The target, an AsnC family transcriptional regulator from Pseudomonadota: MIERTVALLSTQKLGLSMTVFVEVKLSGHGRRYLAEFEEAIIGHPEVLECYTMAGGMDFMLKVVAQDIASYERFLRDHLLQLPHVHEAHSNIAMSTVKRTTELPLD

The starting design, an 81-residue minibinder: HLSPREEFERADQAFQSAFKIYVRRLNRKARRKREREEEGEEEEEDEEDDEIDEILLKKLYKLYNIYQEAFVRLNVALANQ

Predicted structure:
């Protein structure tokens, strides 16, 4: 069963050569805090993926940017301005070792 | 004297350390701004603090470039093994 088909584009050819995995901690954990952050993050096309996390951090984001300067501006002007953000930890991806959308159906 | 792997590891540590310092400053500034807005206070500019962030940001860019070049050299070395 196929839910959706999408075209994969080269991030480097689009000038999006930098991928950052960002851990976000909110200042509170009530349903309102989570919902407001989740709703706000949807409007940012730089954020390709956003997951709720078990453990000490609340969200994991996959963010793409043109370069470190673009990422710094996104961090400063957008991510850290989102509602209830207490802190964000950035982990810059060096290379892609494997990326697939194939499911292990066996 | 350093191998490509050791050069990369040193560049990575230097970049990550500087990046953590800069992001921590950004986090504090964003929190203070939200607190001022909640109290109805006007935004206060701090030229000295902005100058420090500009210096840190320039250092961050230099370290990122060093880190990228070390990564390229490491990839070339690994491809030749």
């Amino acid at each position: 069963m196929i839910e959706r088909t999408v075209a994969l584009l080269s991030t480097q050819k689009l000038g999006l050569s930098m991928t950052v995995f960002v851990e976000v901690k909110l200042s509170g954990h009530g349903r309102r805090y989570l919902a407001e952050f989740e709703e706000a993050i949807i409007g940012h096309p730089e954020v390709l993926e956003c997951y709720t996390m078990a453990g000490g951090m609340d969200f994991m984001l996959k963010v793409v940017a043109q370069d470190i300067a673009s990422y710094e501006r996104f961090l400063r002007d957008h991510l850290l301005q989102l509602p209830h953000v207490h802190e964000a930890h950035s982990n810059i991806a060096m290379s892609t070792v494997k990326r697939t959308t194939e499911l292990p159906l066996d | 004297h350093l191998s490509p792997r050791e050069e990369f590891e040193r560049a990575d540590q230097a970049f990550q350390s500087a990046f953590k310092i800069y992001v921590r400053r950004l986090n504090r500034k964003a929190r203070r701004k939200r607190e001022r807005e909640e109290e109805g206070e006007e935004e206060e500019e701090d030229e000295e603090d902005d100058e420090i962030d500009e210096i840190l940001l320039k250092k961050l860019y230099k370290l990122y470039n060093i880190y990228q070049e070390a990564f390229v050299r490491l990839n070339v070395a690994l491809a030749n093994q």

The site combined a helical surface of the target, including Ile68, Tyr71, Glu72, Leu75 and Leu80, with a strand running from His86 to Ile92 and the loop residue Met94. The binder's first helix laid Phe15, Phe19, Val23 and Leu26 against this surface, while its Arg31 and Arg34 hydrogen-bonded to the target backbone. Its second helix added packing through Leu57, Tyr61, Tyr64, Tyr67 and Phe71. All structures and binding effects described here were computed, not measured.

## Trial 1: F8Y and V23E

With F8Y and V23E, the modelled interaction became much stronger than in the starting design. Val23 had simply rested against target Leu75. Glu23 kept that contact, reached target His89 and Ser90, and hydrogen-bonded to both the side chain and backbone of Ser90. Tyr8 largely lost the packing against target Met94. A carboxylate satisfying polar groups on the strand was the likelier explanation, although neither change was tested alone. This design became the template, the basis for further changes.

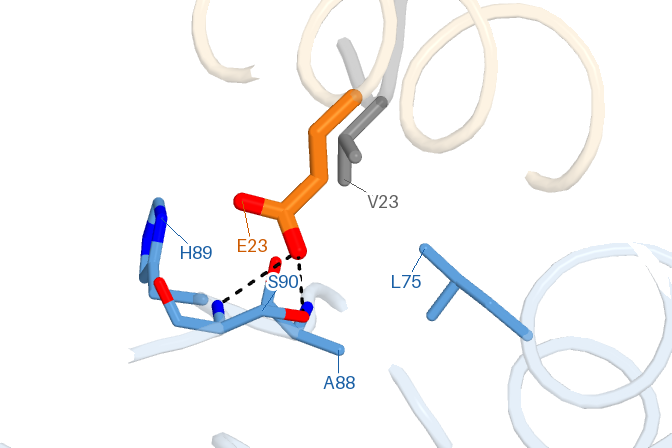
V23E beside target Leu75, Ala88, His89 and Ser90, with the old side chain gray, the new one orange and target residues blue. The close-ups each come from a single predicted structure, whose polar contacts are dashed; a bond that most other predictions lack is treated as absent in the text.

## Trial 2: Y61K and Q68R

Y61K and Q68R left predicted binding about the same, and the template was kept. Lys61 retained the tyrosine's contact with target Ala69 but lost Ile68. Arg68 only grazed target Met94, where the glutamine had lacked a steady partner. Elsewhere, binder Lys33 gained a hydrogen bond to target Gln81.

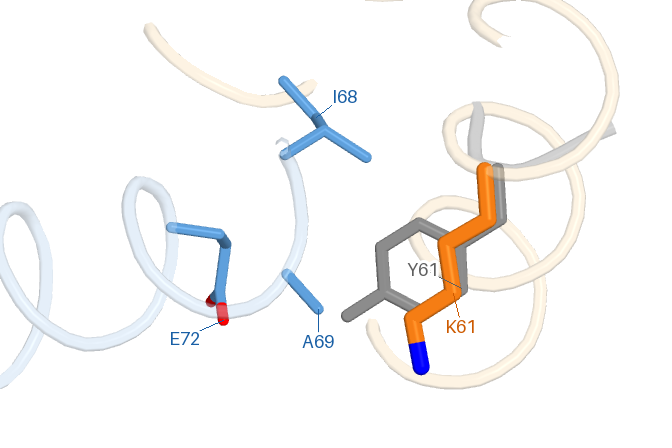
Y61K with target Ile68, Ala69 and Glu72.

## Trial 3: D12N and Y64S

The pair D12N and Y64S made little difference to the modelled interaction and was not adopted. Asn12 picked up a contact with target Met94, and Ser64 still met target Ile68 as the tyrosine had. The large ring at binder position 64 therefore seemed dispensable in this pairing.

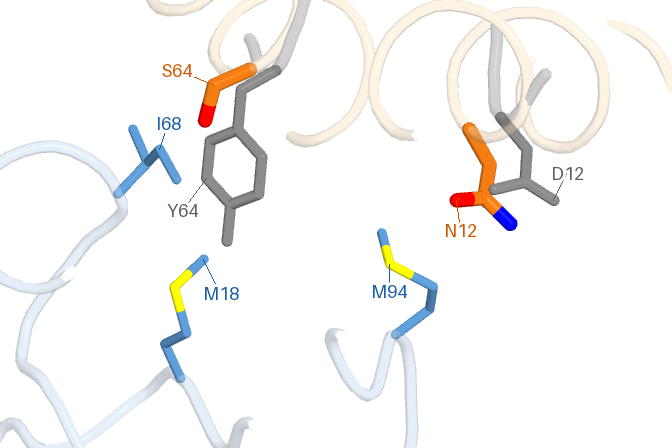
Y64S and D12N with target Met18, Ile68 and Met94.

## Trial 4: Q16R and K33R

A design carrying Q16R and K33R was expected to bind about as well as the template, which stayed in place. Position 16 traded a glancing contact with target Ile92 for one with Met94. Arg33 hydrogen-bonded to target Gln81, which the lysine had only brushed. Such a bond may add little when water can satisfy the same groups.

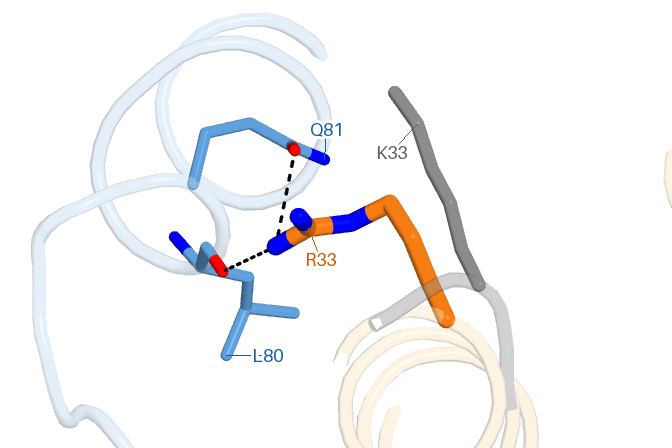
K33R near target Leu80 and Gln81.

## Trial 5: Q16F and L26W

Together, Q16F and L26W were predicted to weaken binding. Leu26 had nestled among target Leu75, Arg76 and Leu80, but Trp26 contacted only Arg76, and Phe16 found no steady partner. The broad indole probably fitted the target's leucines less well than a compact, branched side chain. Both changes were dropped.

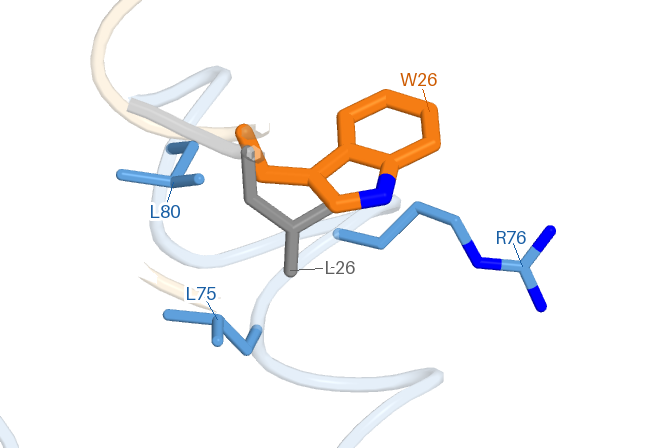
L26W with target Leu75, Arg76 and Leu80.

## Trial 6: F19D and Y67F

F19D with Y67F gave what was expected to be a much weaker binder, and the template stood. The variant could not be placed reliably on the target, so its contacts were unknown. In the template, Phe19 had lain against target Ile68, Tyr71, Ser90 and Ile92, and Tyr67 against target Met94. Putting a charge into that largely hydrophobic patch was plausibly more disruptive than removing a hydroxyl at position 67.

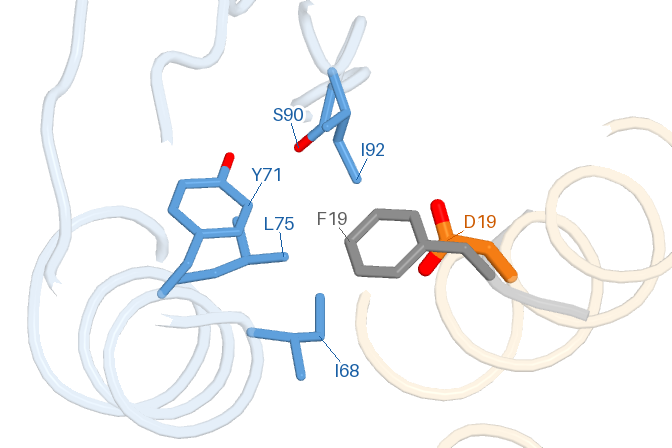
F19D, superimposed on the template's pose, with target Ile68, Tyr71, Leu75, Ser90 and Ile92.

## Trial 7: Y61M and Y64T

After Y61M and Y64T, the modelled interaction became weaker, and neither was retained. Thr64 maintained contact with target Ile68, but Met61 scarcely reached that residue and lost target Ala69, which even Lys61 had held. Binder Glu23 also lost its packing against target Leu75. These losses could account for the decline.

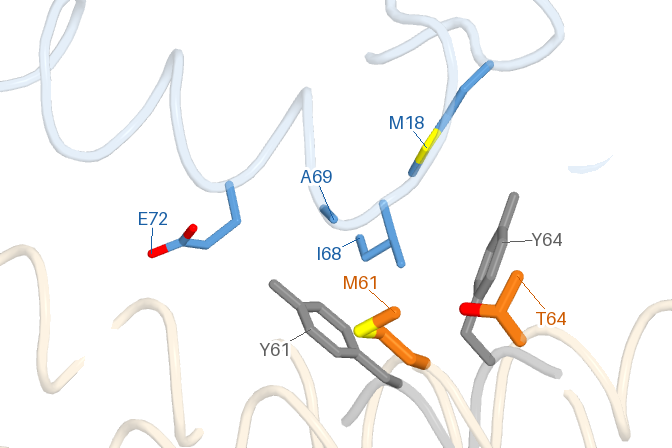
Y61M and Y64T with target Met18, Ile68, Ala69 and Glu72.

## Trial 8: A30V and E43D

Predicted binding held steady with A30V and E43D, leaving the template unchanged. Val30 settled against target Leu80, which the alanine had only skimmed, and binder Tyr61 gained a hydrogen bond to target Glu72. Loop position 43 had no steady target contact with either acid. The added contacts brought no evident benefit.

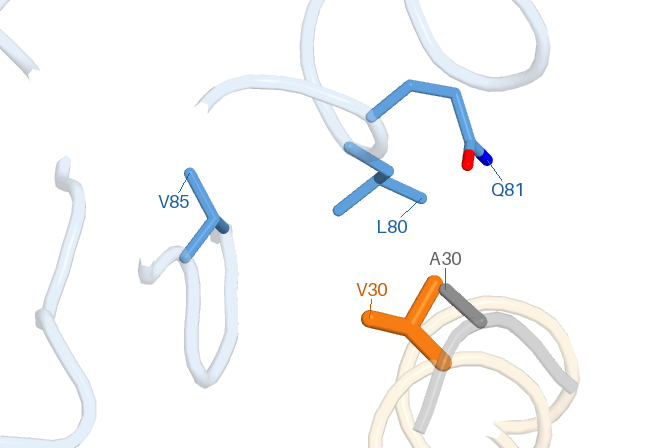
A30V near target Leu80, Gln81 and Val85.

## Trial 9: L57E and Y64L

L57E and Y64L were predicted to weaken binding greatly and were discarded. Leu57 had packed against target Glu72, so Glu57 brought two negative charges close together. It also formed a salt bridge with target Arg76, apparently too little compensation. Since Leu64 preserved the contact with target Ile68, charge repulsion was the more likely cause.

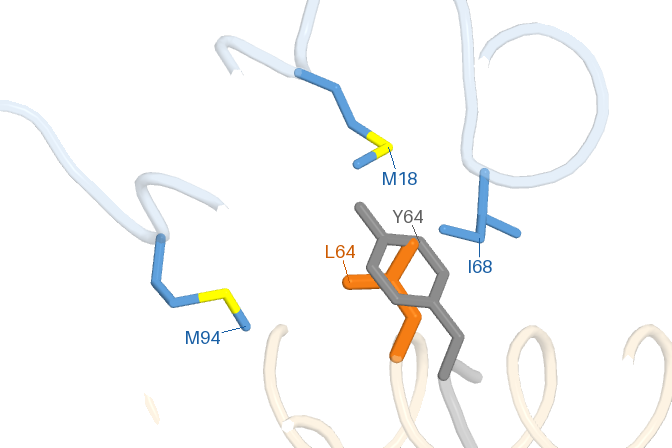
Y64L with target Met18, Ile68 and Met94.

## Trial 10: E41L and Y61F

E41L and Y61F were predicted to strengthen binding, and both entered the template. Phe61 lay against target Ile68 and Ala69 just as the tyrosine had, while loop position 41 made no steady target contact before or after. A ring without a hydroxyl might suit these nonpolar neighbours, but the contacts did not explain the gain or show which change produced it.

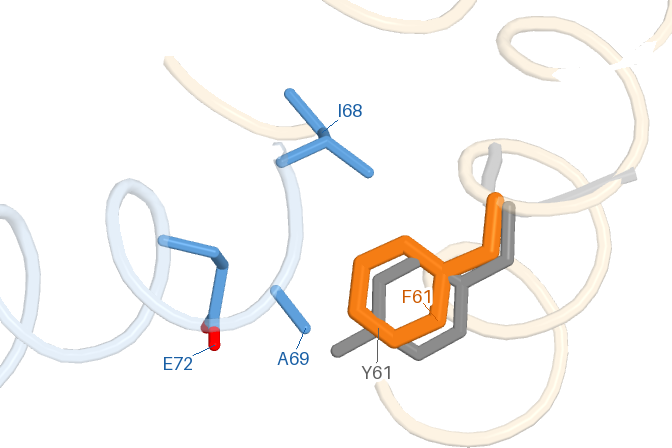
Y61F with target Ile68, Ala69 and Glu72.

## Trial 11: D12N and Y64S

Repeated on the new template, D12N and Y64S again left the modelled interaction essentially unchanged and were not kept. Asn12 gained packing against target Met94, Ser64 stayed against target Ile68, and binder Lys33 hydrogen-bonded to target Gln81. This supported the view that position 64 could accept a small side chain.

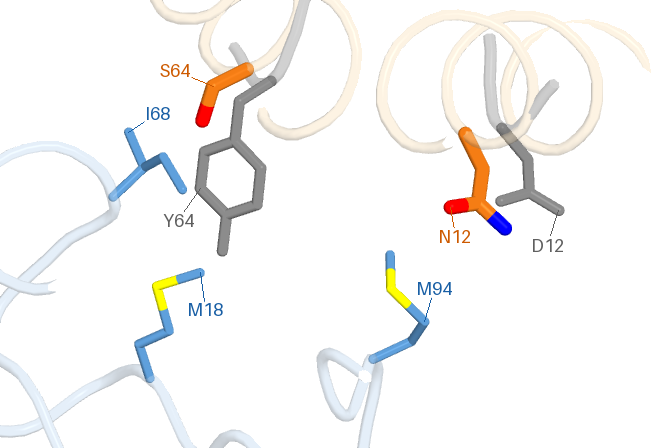
Y64S and D12N near target Met18, Ile68 and Met94.

## Trial 12: F19L and A30L

The variant with F19L and A30L was expected to be a weaker binder and was set aside. Leu19 lost target Ile68 and Tyr71 and only brushed Ser90 and Ile92, suggesting that hydrophobicity alone could not replace the ring's reach. Leu30 added target Val85 to the existing Leu80 contact, but binder Arg31 lost its hydrogen bond to the backbone of target His86. Either change could have contributed.

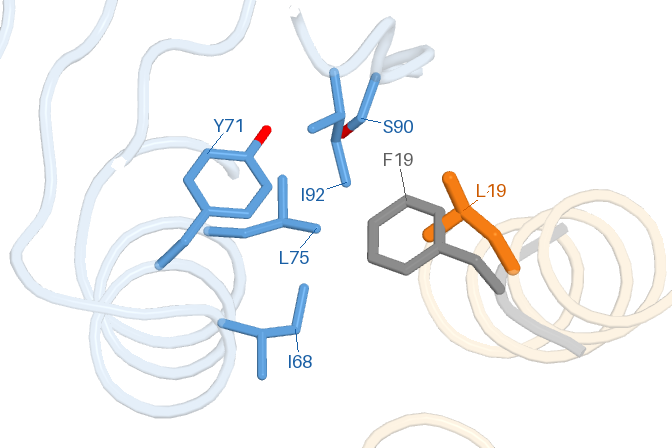
F19L with target Ile68, Tyr71, Leu75, Ser90 and Ile92.

## Trial 13: F15L and L57Y

Combining F15L and L57Y weakened the modelled interaction, so the template remained. Phe15 had spanned target Ile68 and Ile92, whereas Leu15 merely grazed Met94. Tyr57 kept the leucine's contact with target Glu72. Other contacts shifted, with binder Phe61 leaving target Ile68 and binder Gln16 bonding to the backbone of target Ile92. Reduced aromatic coverage of the two isoleucines offered a reasonable explanation.

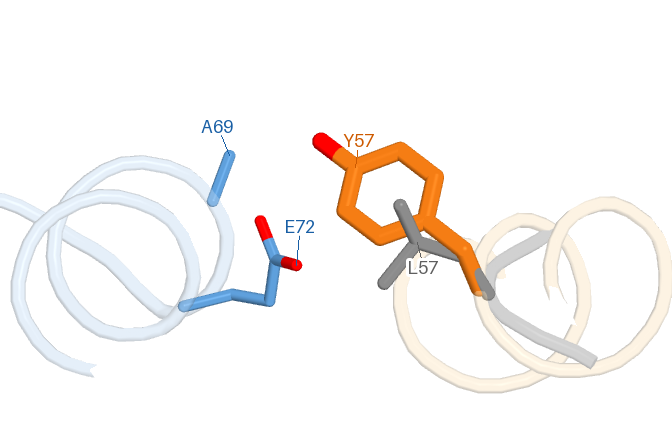
L57Y beside target Ala69 and Glu72.

## Trial 14: R34D and F71Y

With R34D and F71Y, weaker binding was predicted, and neither was carried forward. Arg34 had donated hydrogen bonds to the backbone of target Leu80 and Leu82. The short, negative Asp34 could not do so and made only faint contact with target Ser27 and Val85. Tyr71 also loosened the phenylalanine's contact with target Ser95, so both losses may have mattered.

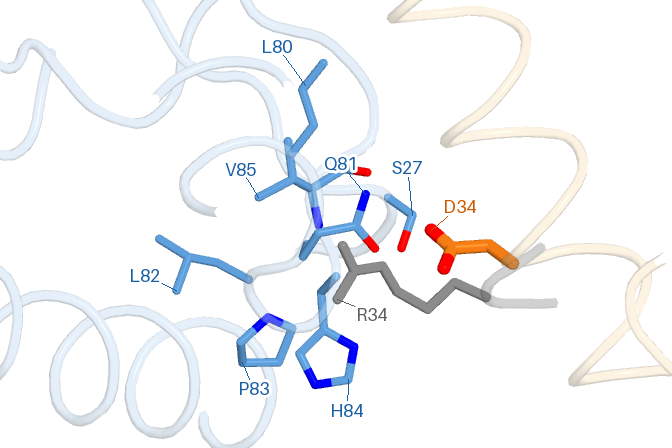
R34D with target Ser27 and the stretch from Leu80 to Val85.

## Trial 15: E23I and L41E

E23I and L41E made the modelled interaction much weaker and were rejected. Ile23 lost the hydrogen bonding to target Ser90 and the packing against His89, making only marginal contact with Leu75 and Ala88. Binder Arg34 also lost its bond to the backbone of target Leu82. Position 41 still had no steady partner. Read alongside trial 1, this pointed to the importance of Glu23, without excluding an effect from the loop.

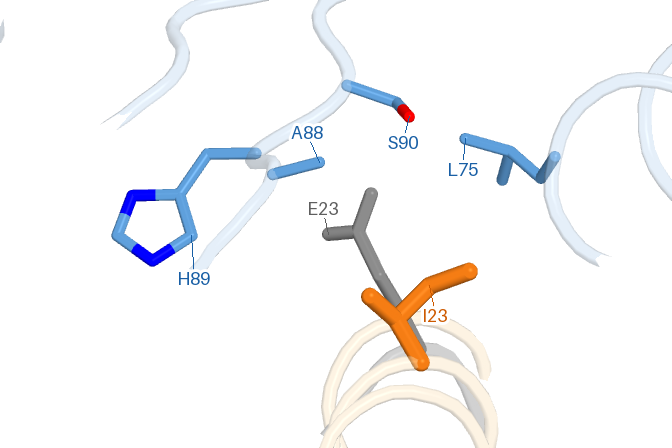
E23I with target Leu75, Ala88, His89 and Ser90.

## Trial 16: A30M and F61L

A30M and F61L had no appreciable effect on predicted binding, and the template was retained. Met30 extended beyond target Leu80 to Val85 and His86. Leu61 kept target Ala69 but lost Ile68, which binder Leu60 now contacted. The gains and losses may have balanced.

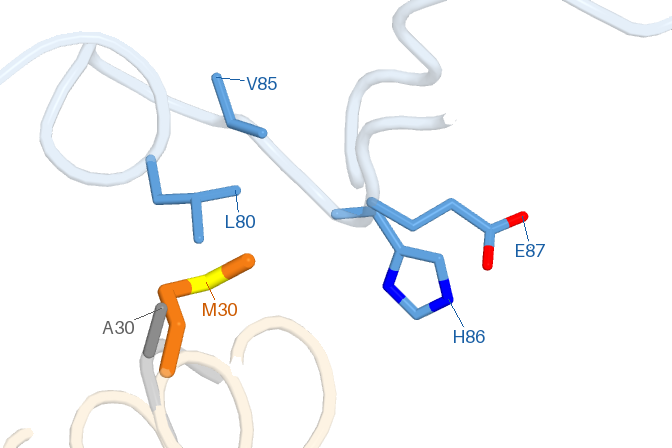
A30M with target Leu80, Val85, His86 and Glu87.

## What the predictions favored

The best design came from trial 10 and carried F8Y, V23E, E41L and Y61F. Its interface was modelled with confidence, and it was expected to be a much stronger binder than the starting design.

Its sequence: HLSPREEYERADQAFQSAFKIYERRLNRKARRKREREEEGLEEEEDEEDDEIDEILLKKLFKLYNIYQEAFVRLNVALANQ

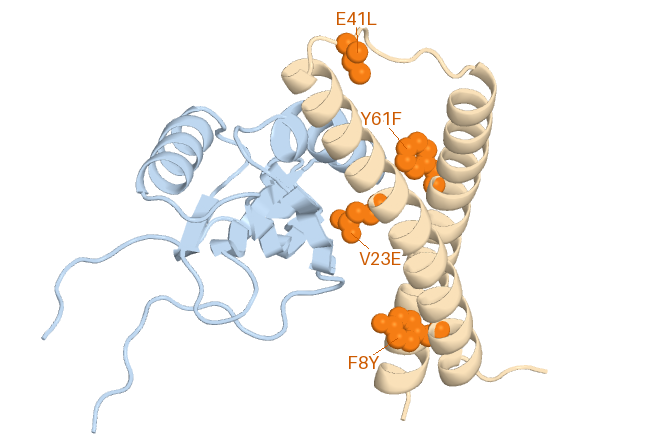
The final complex, with the target pale blue, the binder pale orange and side chains that differ from the start as orange spheres.

Because changes came in pairs, the preferences of single positions remained inferences. On the binder's first helix, the predictions favored phenylalanines at 15 and 19 to cover target Ile68 and Ile92, and leucine at 26 against target Leu75 and Arg76. Alongside this packing, they favored glutamate at 23 to hydrogen-bond with target Ser90, and arginine at 34 to reach the target backbone. Binder Tyr22, Asn27 and Arg31 supplied further hydrogen bonds but were never varied.

On the second helix, the best combination had leucine at 57 and phenylalanine at 61, and every tolerated residue at 61 kept contact with target Ala69. Binder positions 30 and 64 accepted some variation, while extra contacts from 12 and 33 brought no clear gain. The predictions argued against smaller side chains at 15 or 19, tryptophan at 26, valine or isoleucine at 23, and a negative charge at 19, at 34, or at 57 beside target Glu72.